Substitutions in a nanobody designed against a Xanthomonas immunity protein

The target is an Immunity protein 35 domain-containing protein from Xanthomonas. Its sequence, which may cover just one domain, is: MDDILKSLRADVDNQESDDGYFSLGFLIDQERAGLPYNIGLCRDEIEDPGCLYIEADDQIHGFATRRARYAFNGNVLAIELLDDHVFHWTGSKVVKIIVPEGQAQQVAACVASMFSGIGG

The binder is a nanobody (VHH) of 122 residues, starting from: EVQLVESGGRLVRTGGSLRLSCAASGRTRSLHRMGWFRQAPGKEREVVAAIKLILSIPWHADFVKGRFTISRDNAKNTVYLQMNSLKPEDTAVYYCAAPGPPRPDIADARYWGQGTQVTVSS

The two are predicted to dock like this:
Amino acid sequence: MDDILKSLRADVDNQESDDGYFSLGFLIDQERAGLPYNIGLCRDEIEDPGCLYIEADDQIHGFATRRARYAFNGNVLAIELLDDHVFHWTGSKVVKIIVPEGQAQQVAACVASMFSGIGG
Amino acid sequence: EVQLVESGGRLVRTGGSLRLSCAASGRTRSLHRMGWFRQAPGKEREVVAAIKLILSIPWHADFVKGRFTISRDNAKNTVYLQMNSLKPEDTAVYYCAAPGPPRPDIADARYWGQGTQVTVSS
């Protein structure tokens, strides 16, 4: 229950051209205590092929993974870590993010590209 | 390849203000952070401020909080350092820097500009 977050704004870079770079940033509504302020994901297929970098709040919480998956239903994005990493504020391997309604299409397209070939 | 070019360093009086700019060119989309370091004569280089490019989230070292502000424009190719309430101890060469993958920690900066001199006089 406490692992579902509402995003106030998403930052989307879905550049699928020859550079292979994707990023998503979510500014998190502080509805209750203990939530991260922001969550960022990026993937750079030129500099670090097959690798997804995830960072919430601060670079000390950042990590790279080659094993994660997602589900996107309506405007809810779920991300599951399939390696030894956890999200620092819950210790969970799963986070759910309610994406701003006007940005769901952009986020869906970006996350599909970003998670391509990642997972198990 | 990424190139970083600083500008805006000059002589200013104590209490004055100055805005530094850092223009990035080349393959800039994979930079996670850009930041400012400074190095005074005889001292080690130290991080002043950094900005996380995703969501443009700023960070400032404690010794400049309230006086300096890092920001970027919406084009994502230029980062600024607004420097207010300048003191003689802020005299230094200021460098724009950015880390590279796999770990985007500003302390491990890979790309560096040439530096721009800031001198604060009494």
């Amino acid at each position: 229950m406490d692992d579902i977050l509402k995003s106030l704004r998403a930052d989307v870079d879905n550049q699928e051209s020859d550079d292979g770079y994707f990023s998503l940033g979510f500014l998190i509504d502080q509805e209750r205590a203990g939530l991260p302020y922001n969550i960022g994901l990026c993937r750079d297929e030129i500099e670090d092929p097959g690798c997804l970098y995830i960072e919430a709040d601060d670079q000390i919480h950042g990590f790279a993974t080659r094993r994660a998956r997602y589900a996107f239903n309506g405007n809810v994005l779920a991300i599951e870590l399939l390696d030894d990493h956890v999200f620092h504020w819950t210790g969970s391997k799963v986070v759910k993010i309610i994406v701003p309604e006007g940005q769901a299409q952009q986020v869906a397209a970006c996350v599909a590209s970003m998670f391509s070939g990642i997972g198990g | 390849e990424v190139q970083l070019v600083e500008s805006g360093g000059r002589l200013v009086r104590t209490g004055g203000s100055l805005r530094l700019s850092c223009a990035a060119s080349g393959r800039t989309r994979s930079l996670h952070r850009m930041g400012w370091f400074r190095q005074a004569p005889g001292k080690e280089r130290e991080v002043v401020a950094a900005i996380k490019l995703i969501l443009s989230i700023p960070w400032h070292a404690d010794f400049v909080k309230g006086r300096f502000t890092i920001s970027r424009d919406n084009a994502k190719n230029t980062v600024y350092l607004q420097m207010n309430s300048l003191k003689p101890e802020d005299t230094a060469v200021y460098y724009c820097a950015a880390p590279g993958p796999p770990r985007p920690d500003i302390a491990d900066a890979r790309y560096w500009g040439q530096g721009t001199q800031v001198t604060v006089s009494s």

The site spans target strands bearing Asp11, Asp13, Tyr21, Ser23 to Leu27, Asn38, Cys42, Asp44, Tyr53 and Glu55. Loops add Asp19, Glu47, Asp48 and Asp57, and a helix adds Gln59. Numbering is sequential along each chain and follows no antibody scheme. All structures and binding effects here are computed, not measured. Each trial is compared with the parent, the best design up to that point.

Swapped into the starting design, p.Arg29Ser and p.Leu55His severely impair predicted binding. In the parent, Arg29 of CDR1 forms salt bridges with target Asp13 and Asp19, while Leu55 of CDR2 rests on target Asp11, Gly25 and Phe26. Losing both charge pairing and nonpolar packing is a plausible cause, but the variant cannot be placed reliably on the target.

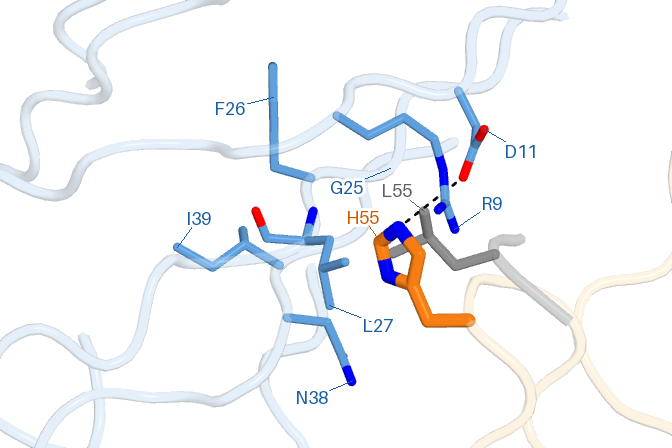
Binder p.Leu55His near target Asp11, Gly25 and Phe26, with the old side chain gray, the new one orange and target residues blue. In every panel, a dashed line is a polar contact in that particular model; a bond that most other predictions lack is treated as absent in the text.

Carrying p.Arg29Val and p.Arg33Leu, the binder is predicted to bind worse than the parent. Its Val29 makes no lasting contact. Its Arg33 pairs with target Glu55 and hydrogen bonds to target Gln59, whereas leucine only grazes the latter. Hydrocarbon side chains probably cannot stand in for positive charges facing these carboxylates.

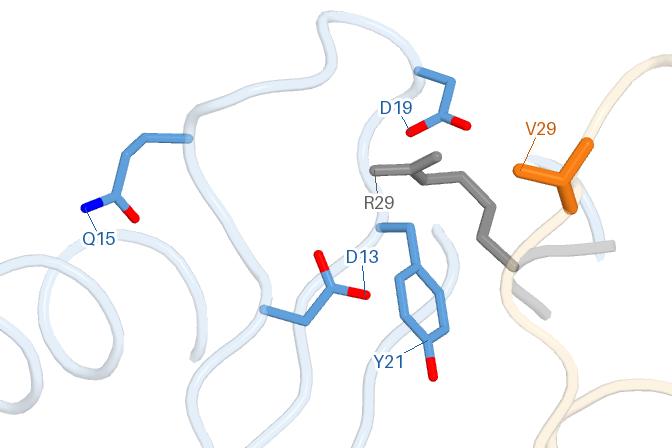
Binder p.Arg29Val near target Asp13, Asp19 and Tyr21.

In terms of predicted binding, p.Ser30Gly with p.Met34Val and p.Pro101Ile is an improvement, and this variant becomes the parent. Binder residue 30 gives up its hydrogen bond to target Asp44, while neighboring Arg29 gains one to the backbone of target Tyr21. In CDR3, residue 101 shifts its packing from target Glu47 to Asp44. Binder residue 34 has no stable contact in either form. Glycine may let CDR1 settle differently, but no single substitution can be credited.

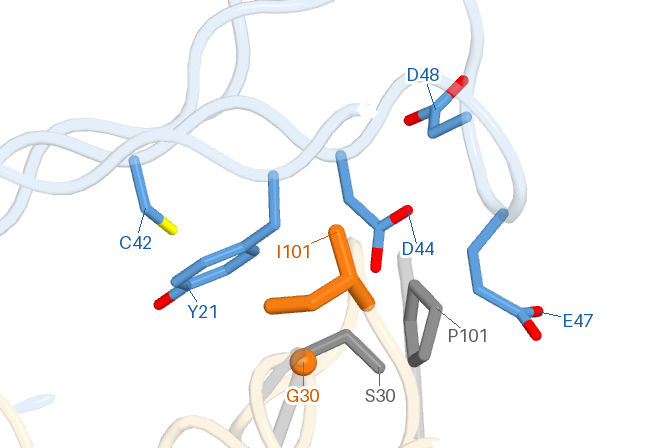
Binder p.Pro101Ile and p.Ser30Gly near target Tyr21, Asp44 and Glu47.

With p.Gly30Ile and p.Ile54Leu on the binder, computed affinity decreases. The new Ile30 lies against target Tyr21, and residue 54 of the binder extends its reach from target Ser23 to Leu24, Gly25 and Gly40. These added contacts do not explain the loss.

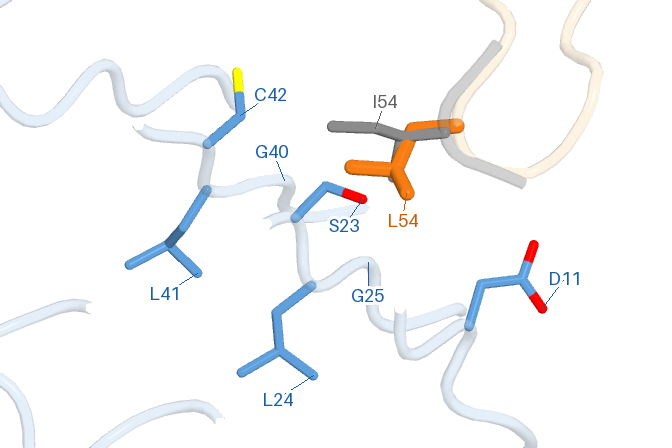
Binder p.Ile54Leu near target Ser23, Leu24, Gly25 and Gly40.

Introduced together, p.Arg29Leu, p.Ile54Phe and p.Leu55Tyr sharply weaken modelled binding, and no dependable pose emerges. Leucine cannot keep the salt bridges to target Asp13 and Asp19, and the aromatic rings may be too bulky for the strand surface around target Ser23 and Gly25.

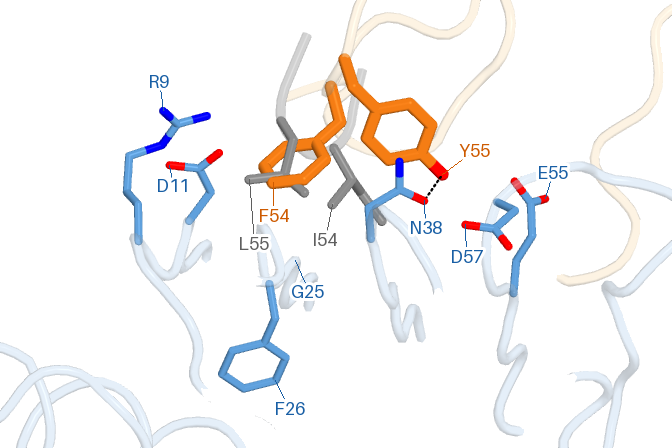
Binder p.Ile54Phe and p.Leu55Tyr near target Asp11, Gly25, Phe26 and Asn38.

Bearing p.Arg27Tyr and p.Leu55Trp, the binder is expected to bind far worse. The parent's Arg27 pairs with target Asp44 and hydrogen bonds to the backbone of target Asp19. Tyrosine removes that charge, and tryptophan may crowd the patch that leucine covers, though the variant's placement is too uncertain to confirm either idea.

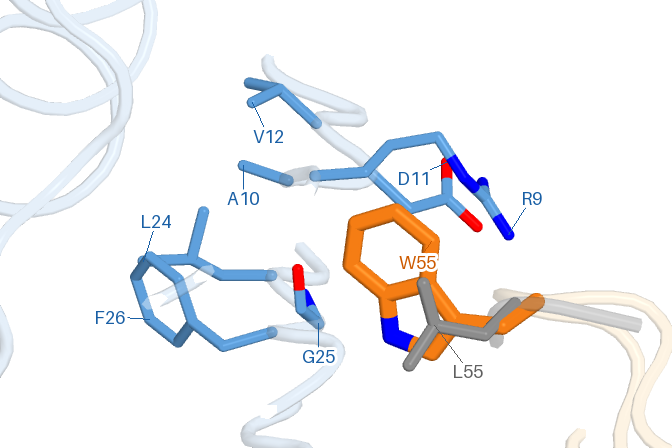
Binder p.Leu55Trp, overlaid on the parent's pose, near target Asp11, Gly25 and Phe26.

For predicted binding, p.Arg33Gln with p.Ile57Tyr is a large step backward. Neutral glutamine cannot form the salt bridge to target Glu55, and tyrosine replaces a smaller side chain seated against target Asn38. Either could matter, as there is no trustworthy model of the new contacts.

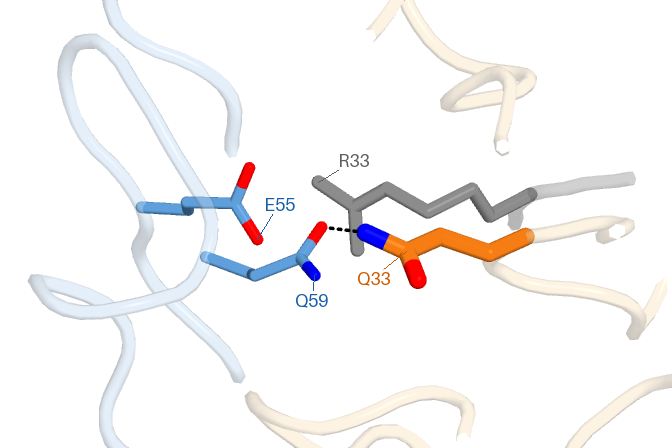
Binder p.Arg33Gln near target Glu55 and Gln59.

With p.Pro99Ala and p.Ile101Pro, computed affinity increases, and both pass into the parent. Binder residue 99 has no steady contact before or after, and residue 101 still meets target Asp44. Elsewhere, binder Arg27 gains a salt bridge to target Asp19, and binder Pro102 reaches target Glu47. Because proline restricts the backbone, relocating it may reshape CDR3.

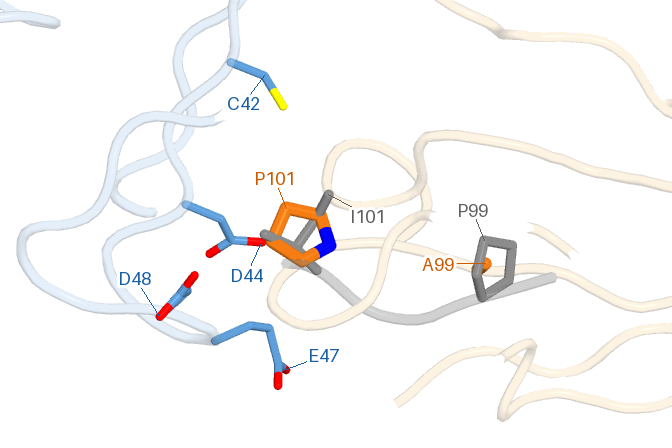
Binder p.Ile101Pro and p.Pro99Ala, with target Cys42, Asp44, Glu47 and Asp48.

Swapped into this parent, p.Pro101Ile and p.Asp105Asn boost predicted binding and are carried forward. Binder Ile101 now covers target Cys42 and Tyr53 as well as Asp44, although binder Pro102 leaves target Glu47. Binder residue 105 stays against target Gln59 but loses its hydrogen bond. Broader nonpolar packing and less negative charge near an acidic surface could each contribute.

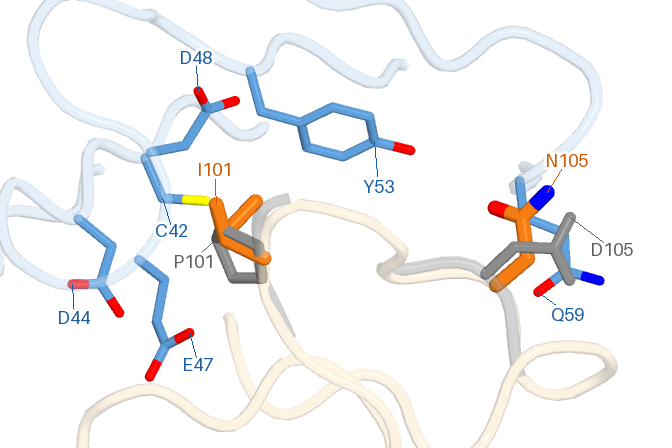
Binder p.Pro101Ile and p.Asp105Asn near target Cys42, Asp44, Tyr53 and Gln59.

Carrying p.Arg33Asn and p.Lys52Leu, the binder is predicted to bind much worse. The parent's Arg33 and Lys52 both pair with target Glu55, and the lysine also hydrogen bonds to target Asn38 and the Asp57 backbone. Asparagine keeps a hydrogen bond to target Gln59, but leucine merely brushes target Glu55. That carboxylate gains a hydrogen bond from binder His32, apparently a poor exchange for its charged partners.

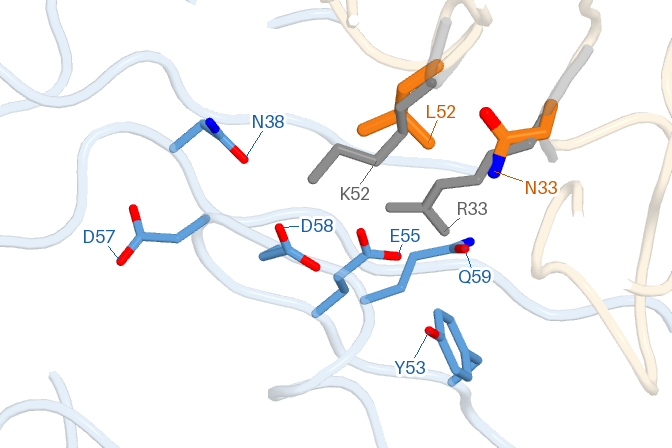
Binder p.Arg33Asn and p.Lys52Leu near target Asn38, Glu55, Asp57 and Gln59.

In modelled binding, p.Ile57Thr with p.Pro104Asn is a major setback. Binder Thr57 retains little of the contact with target Asn38, while binder Asn104 stays on target Tyr53 and adds a hydrogen bond to the target's Gln59 backbone. Reduced packing or the loss of proline's rigidity may outweigh the polar gain.

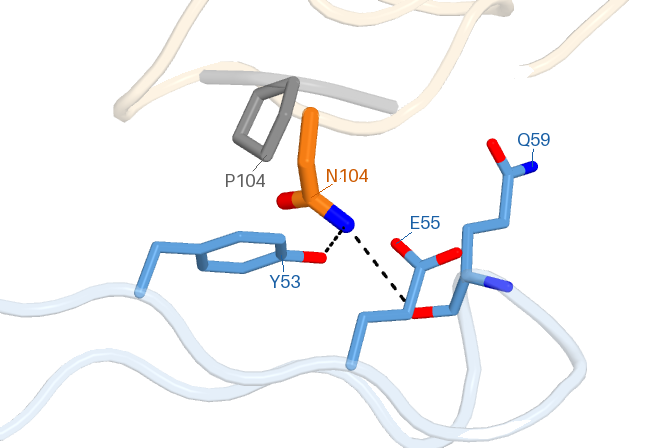
Binder p.Pro104Asn near target Tyr53, Glu55 and Gln59.

With p.Arg27Leu and p.Arg33Glu, predicted affinity falls steeply. Binder residue 27 lets go of target Asp19, Asp44 and Ile46, and binder Glu33 only skims target Gln59. Besides removing salt bridges, the pair puts a negative charge where target Glu55 had a positive partner, which probably adds repulsion.

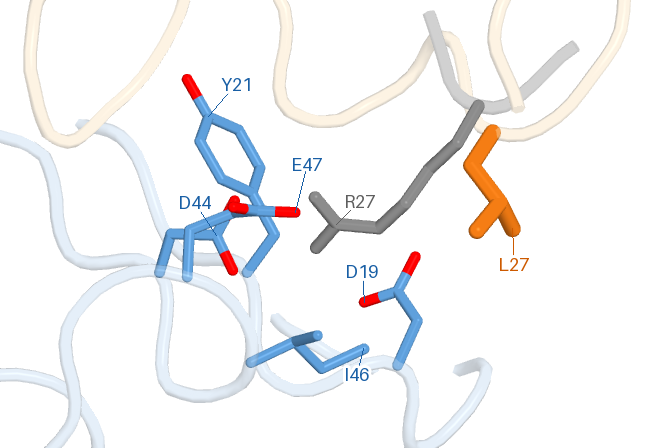
Binder p.Arg27Leu near target Asp19, Asp44 and Ile46.

Placed in the parent, p.Arg29Ala and p.Leu55Asp impair computed binding. Alanine still touches target Tyr21 but cannot pair with target Asp13 or Asp19. Aspartate loses leucine's packing across target Gly25 to Leu27 and its backbone hydrogen bond to target Asp11. A carboxylate seems ill suited to a nonpolar patch bordered by another acid.

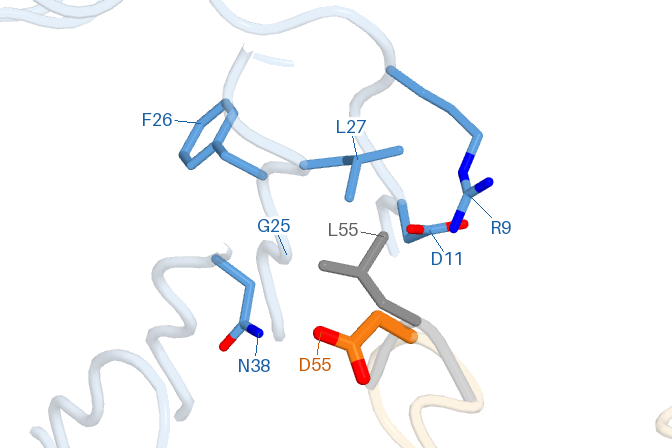
Binder p.Leu55Asp near target Arg9, Asp11, Phe26 and Asn38.

Bearing p.Arg27His, p.Arg33Asp and p.Ile106Leu, the binder is expected to bind less well. Histidine offers target Asp44 a hydrogen bond in place of a salt bridge, and aspartate abandons the pairing with target Glu55. Binder residue 106 also loses its backbone hydrogen bond to target Gln59. Poorer charge matching is a likely contributor.

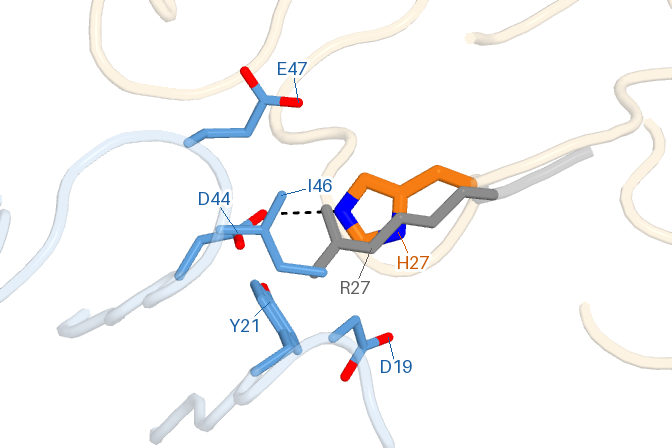
Binder p.Arg27His near target Asp19, Asp44 and Glu47.

In terms of predicted binding, p.Lys52Arg with p.Ile54Thr and p.Trp59Thr is neither a clear gain nor a clear loss, so the parent stays. Arginine preserves the salt bridge to target Glu55 and the hydrogen bond to target Asn38. Binder Thr54 trades packing against target Ser23 for a hydrogen bond, and binder Thr59 scarcely reaches target Asp58. Conserving the charge may be why this set is tolerated.

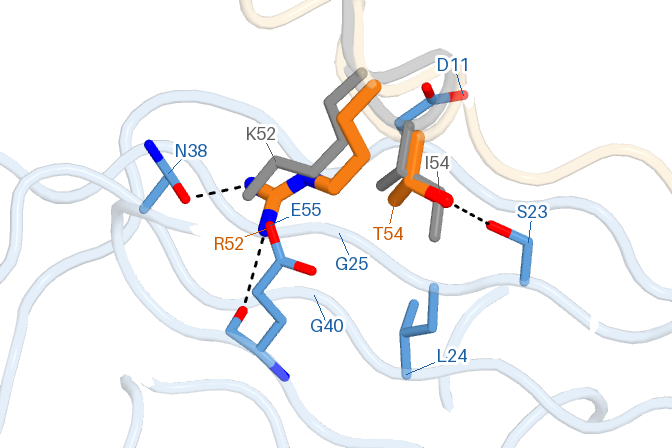
Binder p.Ile54Thr and p.Lys52Arg near target Ser23, Asn38 and Glu55.

With p.Gly30Ile and p.Arg110Ser, modelled affinity decreases. Isoleucine again leans on target Tyr21, while serine loses the salt bridge between binder Arg110 and target Glu47. The cost could come from that missing charge or from a branched residue constraining CDR1.

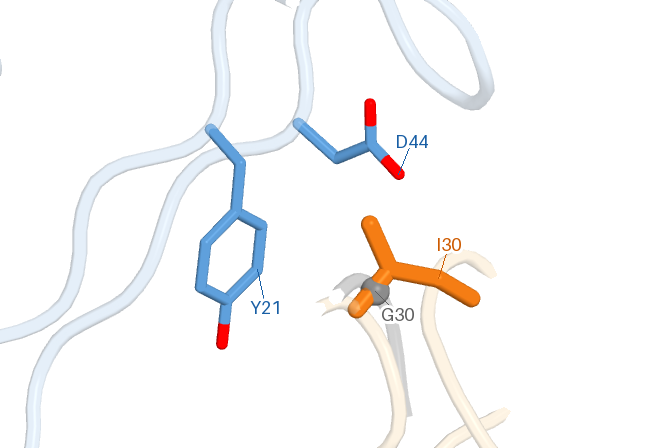
Binder p.Gly30Ile near target Tyr21 and Asp44.

Swapped into the parent, p.Trp59Tyr and p.Ile101Tyr greatly impair predicted binding. Binder residue 59 makes no persistent contact either way. Binder Tyr101 keeps target Tyr53 but leaves Cys42 and Asp44 for Asp48 and Cys51, and binder Ile106 loses its backbone hydrogen bond to target Gln59. The larger ring may displace CDR3, though its effect is not isolated.

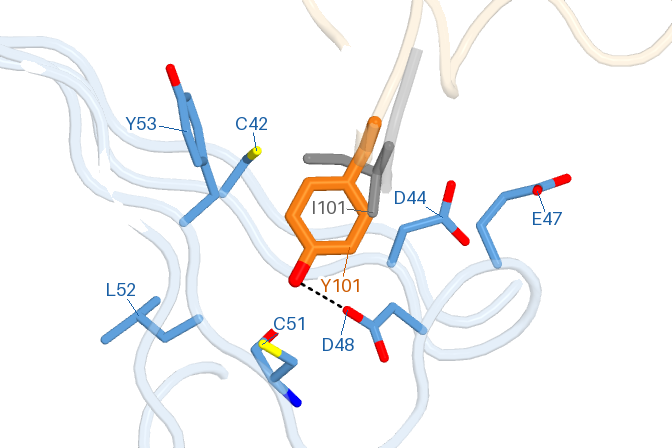
Binder p.Ile101Tyr near target Cys42, Asp44, Asp48, Cys51 and Tyr53.

Carrying p.Leu53Gly, p.Pro102Arg and p.Asn105Asp, the binder is computed to bind far worse. Arginine turns a packing contact with target Asp48 into a salt bridge, while binder residue 53 remains marginal and binder Asp105 hardly meets target Gln59. Meanwhile, binder Lys52 loses its bonds to target Asn38 and Glu55, and binder His32 comes off target Tyr53. The new charge pair apparently cannot offset this wider disturbance.

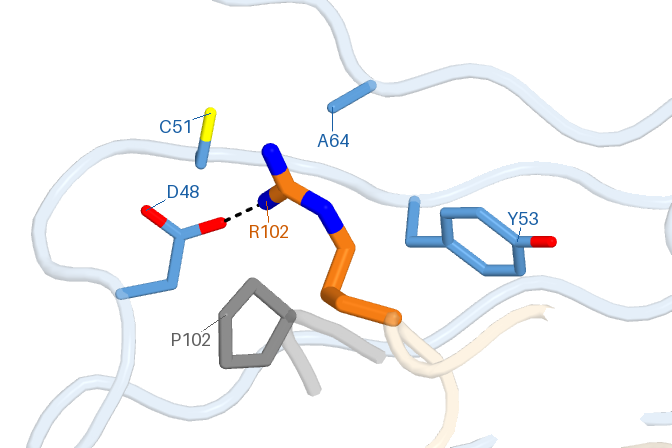
Binder p.Pro102Arg, with the parent overlaid on the variant's pose, near target Asp48, Cys51 and Tyr53.

The best design overall comes from the ninth trial and differs from the start by p.Ser30Gly, p.Met34Val, p.Pro99Ala, p.Pro101Ile and p.Asp105Asn. It is predicted to bind far better than the start, with a confidently modelled interface. Its sequence is: EVQLVESGGRLVRTGGSLRLSCAASGRTRGLHRVGWFRQAPGKEREVVAAIKLILSIPWHADFVKGRFTISRDNAKNTVYLQMNSLKPEDTAVYYCAAAGIPRPNIADARYWGQGTQVTVSS

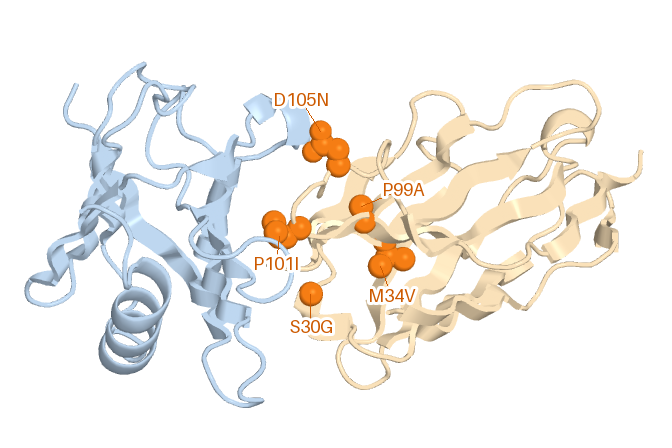
The final complex, with the target pale blue, the binder pale orange and side chains that differ from the start as orange spheres.

The predictions favor a binder that meets this acidic site with well-placed positive charges: Arg27 for target Asp44, Arg29 for target Asp13 and Asp19, Arg33 and either lysine or arginine at 52 for target Glu55, and Arg110 for target Glu47. Among these they favor aliphatic side chains on the binder, with Leu55 over target Gly25 to Leu27, Ile57 on target Asn38, and Ile101 across target Cys42, Asp44 and Tyr53, although proline at 101 also appears in an improved design. Binder position 54 seems to accept isoleucine or threonine. The preferred binder loops also keep Gly30, Ala99, Pro102, Pro104 and a neutral Asn105.

The predictions argue against removing or reversing the binder's interface positive charges, placing aromatic rings at its positions 54, 55, 57 or 101, or putting isoleucine at 30. Every trial combines substitutions, so these preferences are inferences, firmest where several variants agree, as at binder positions 29, 33 and 55.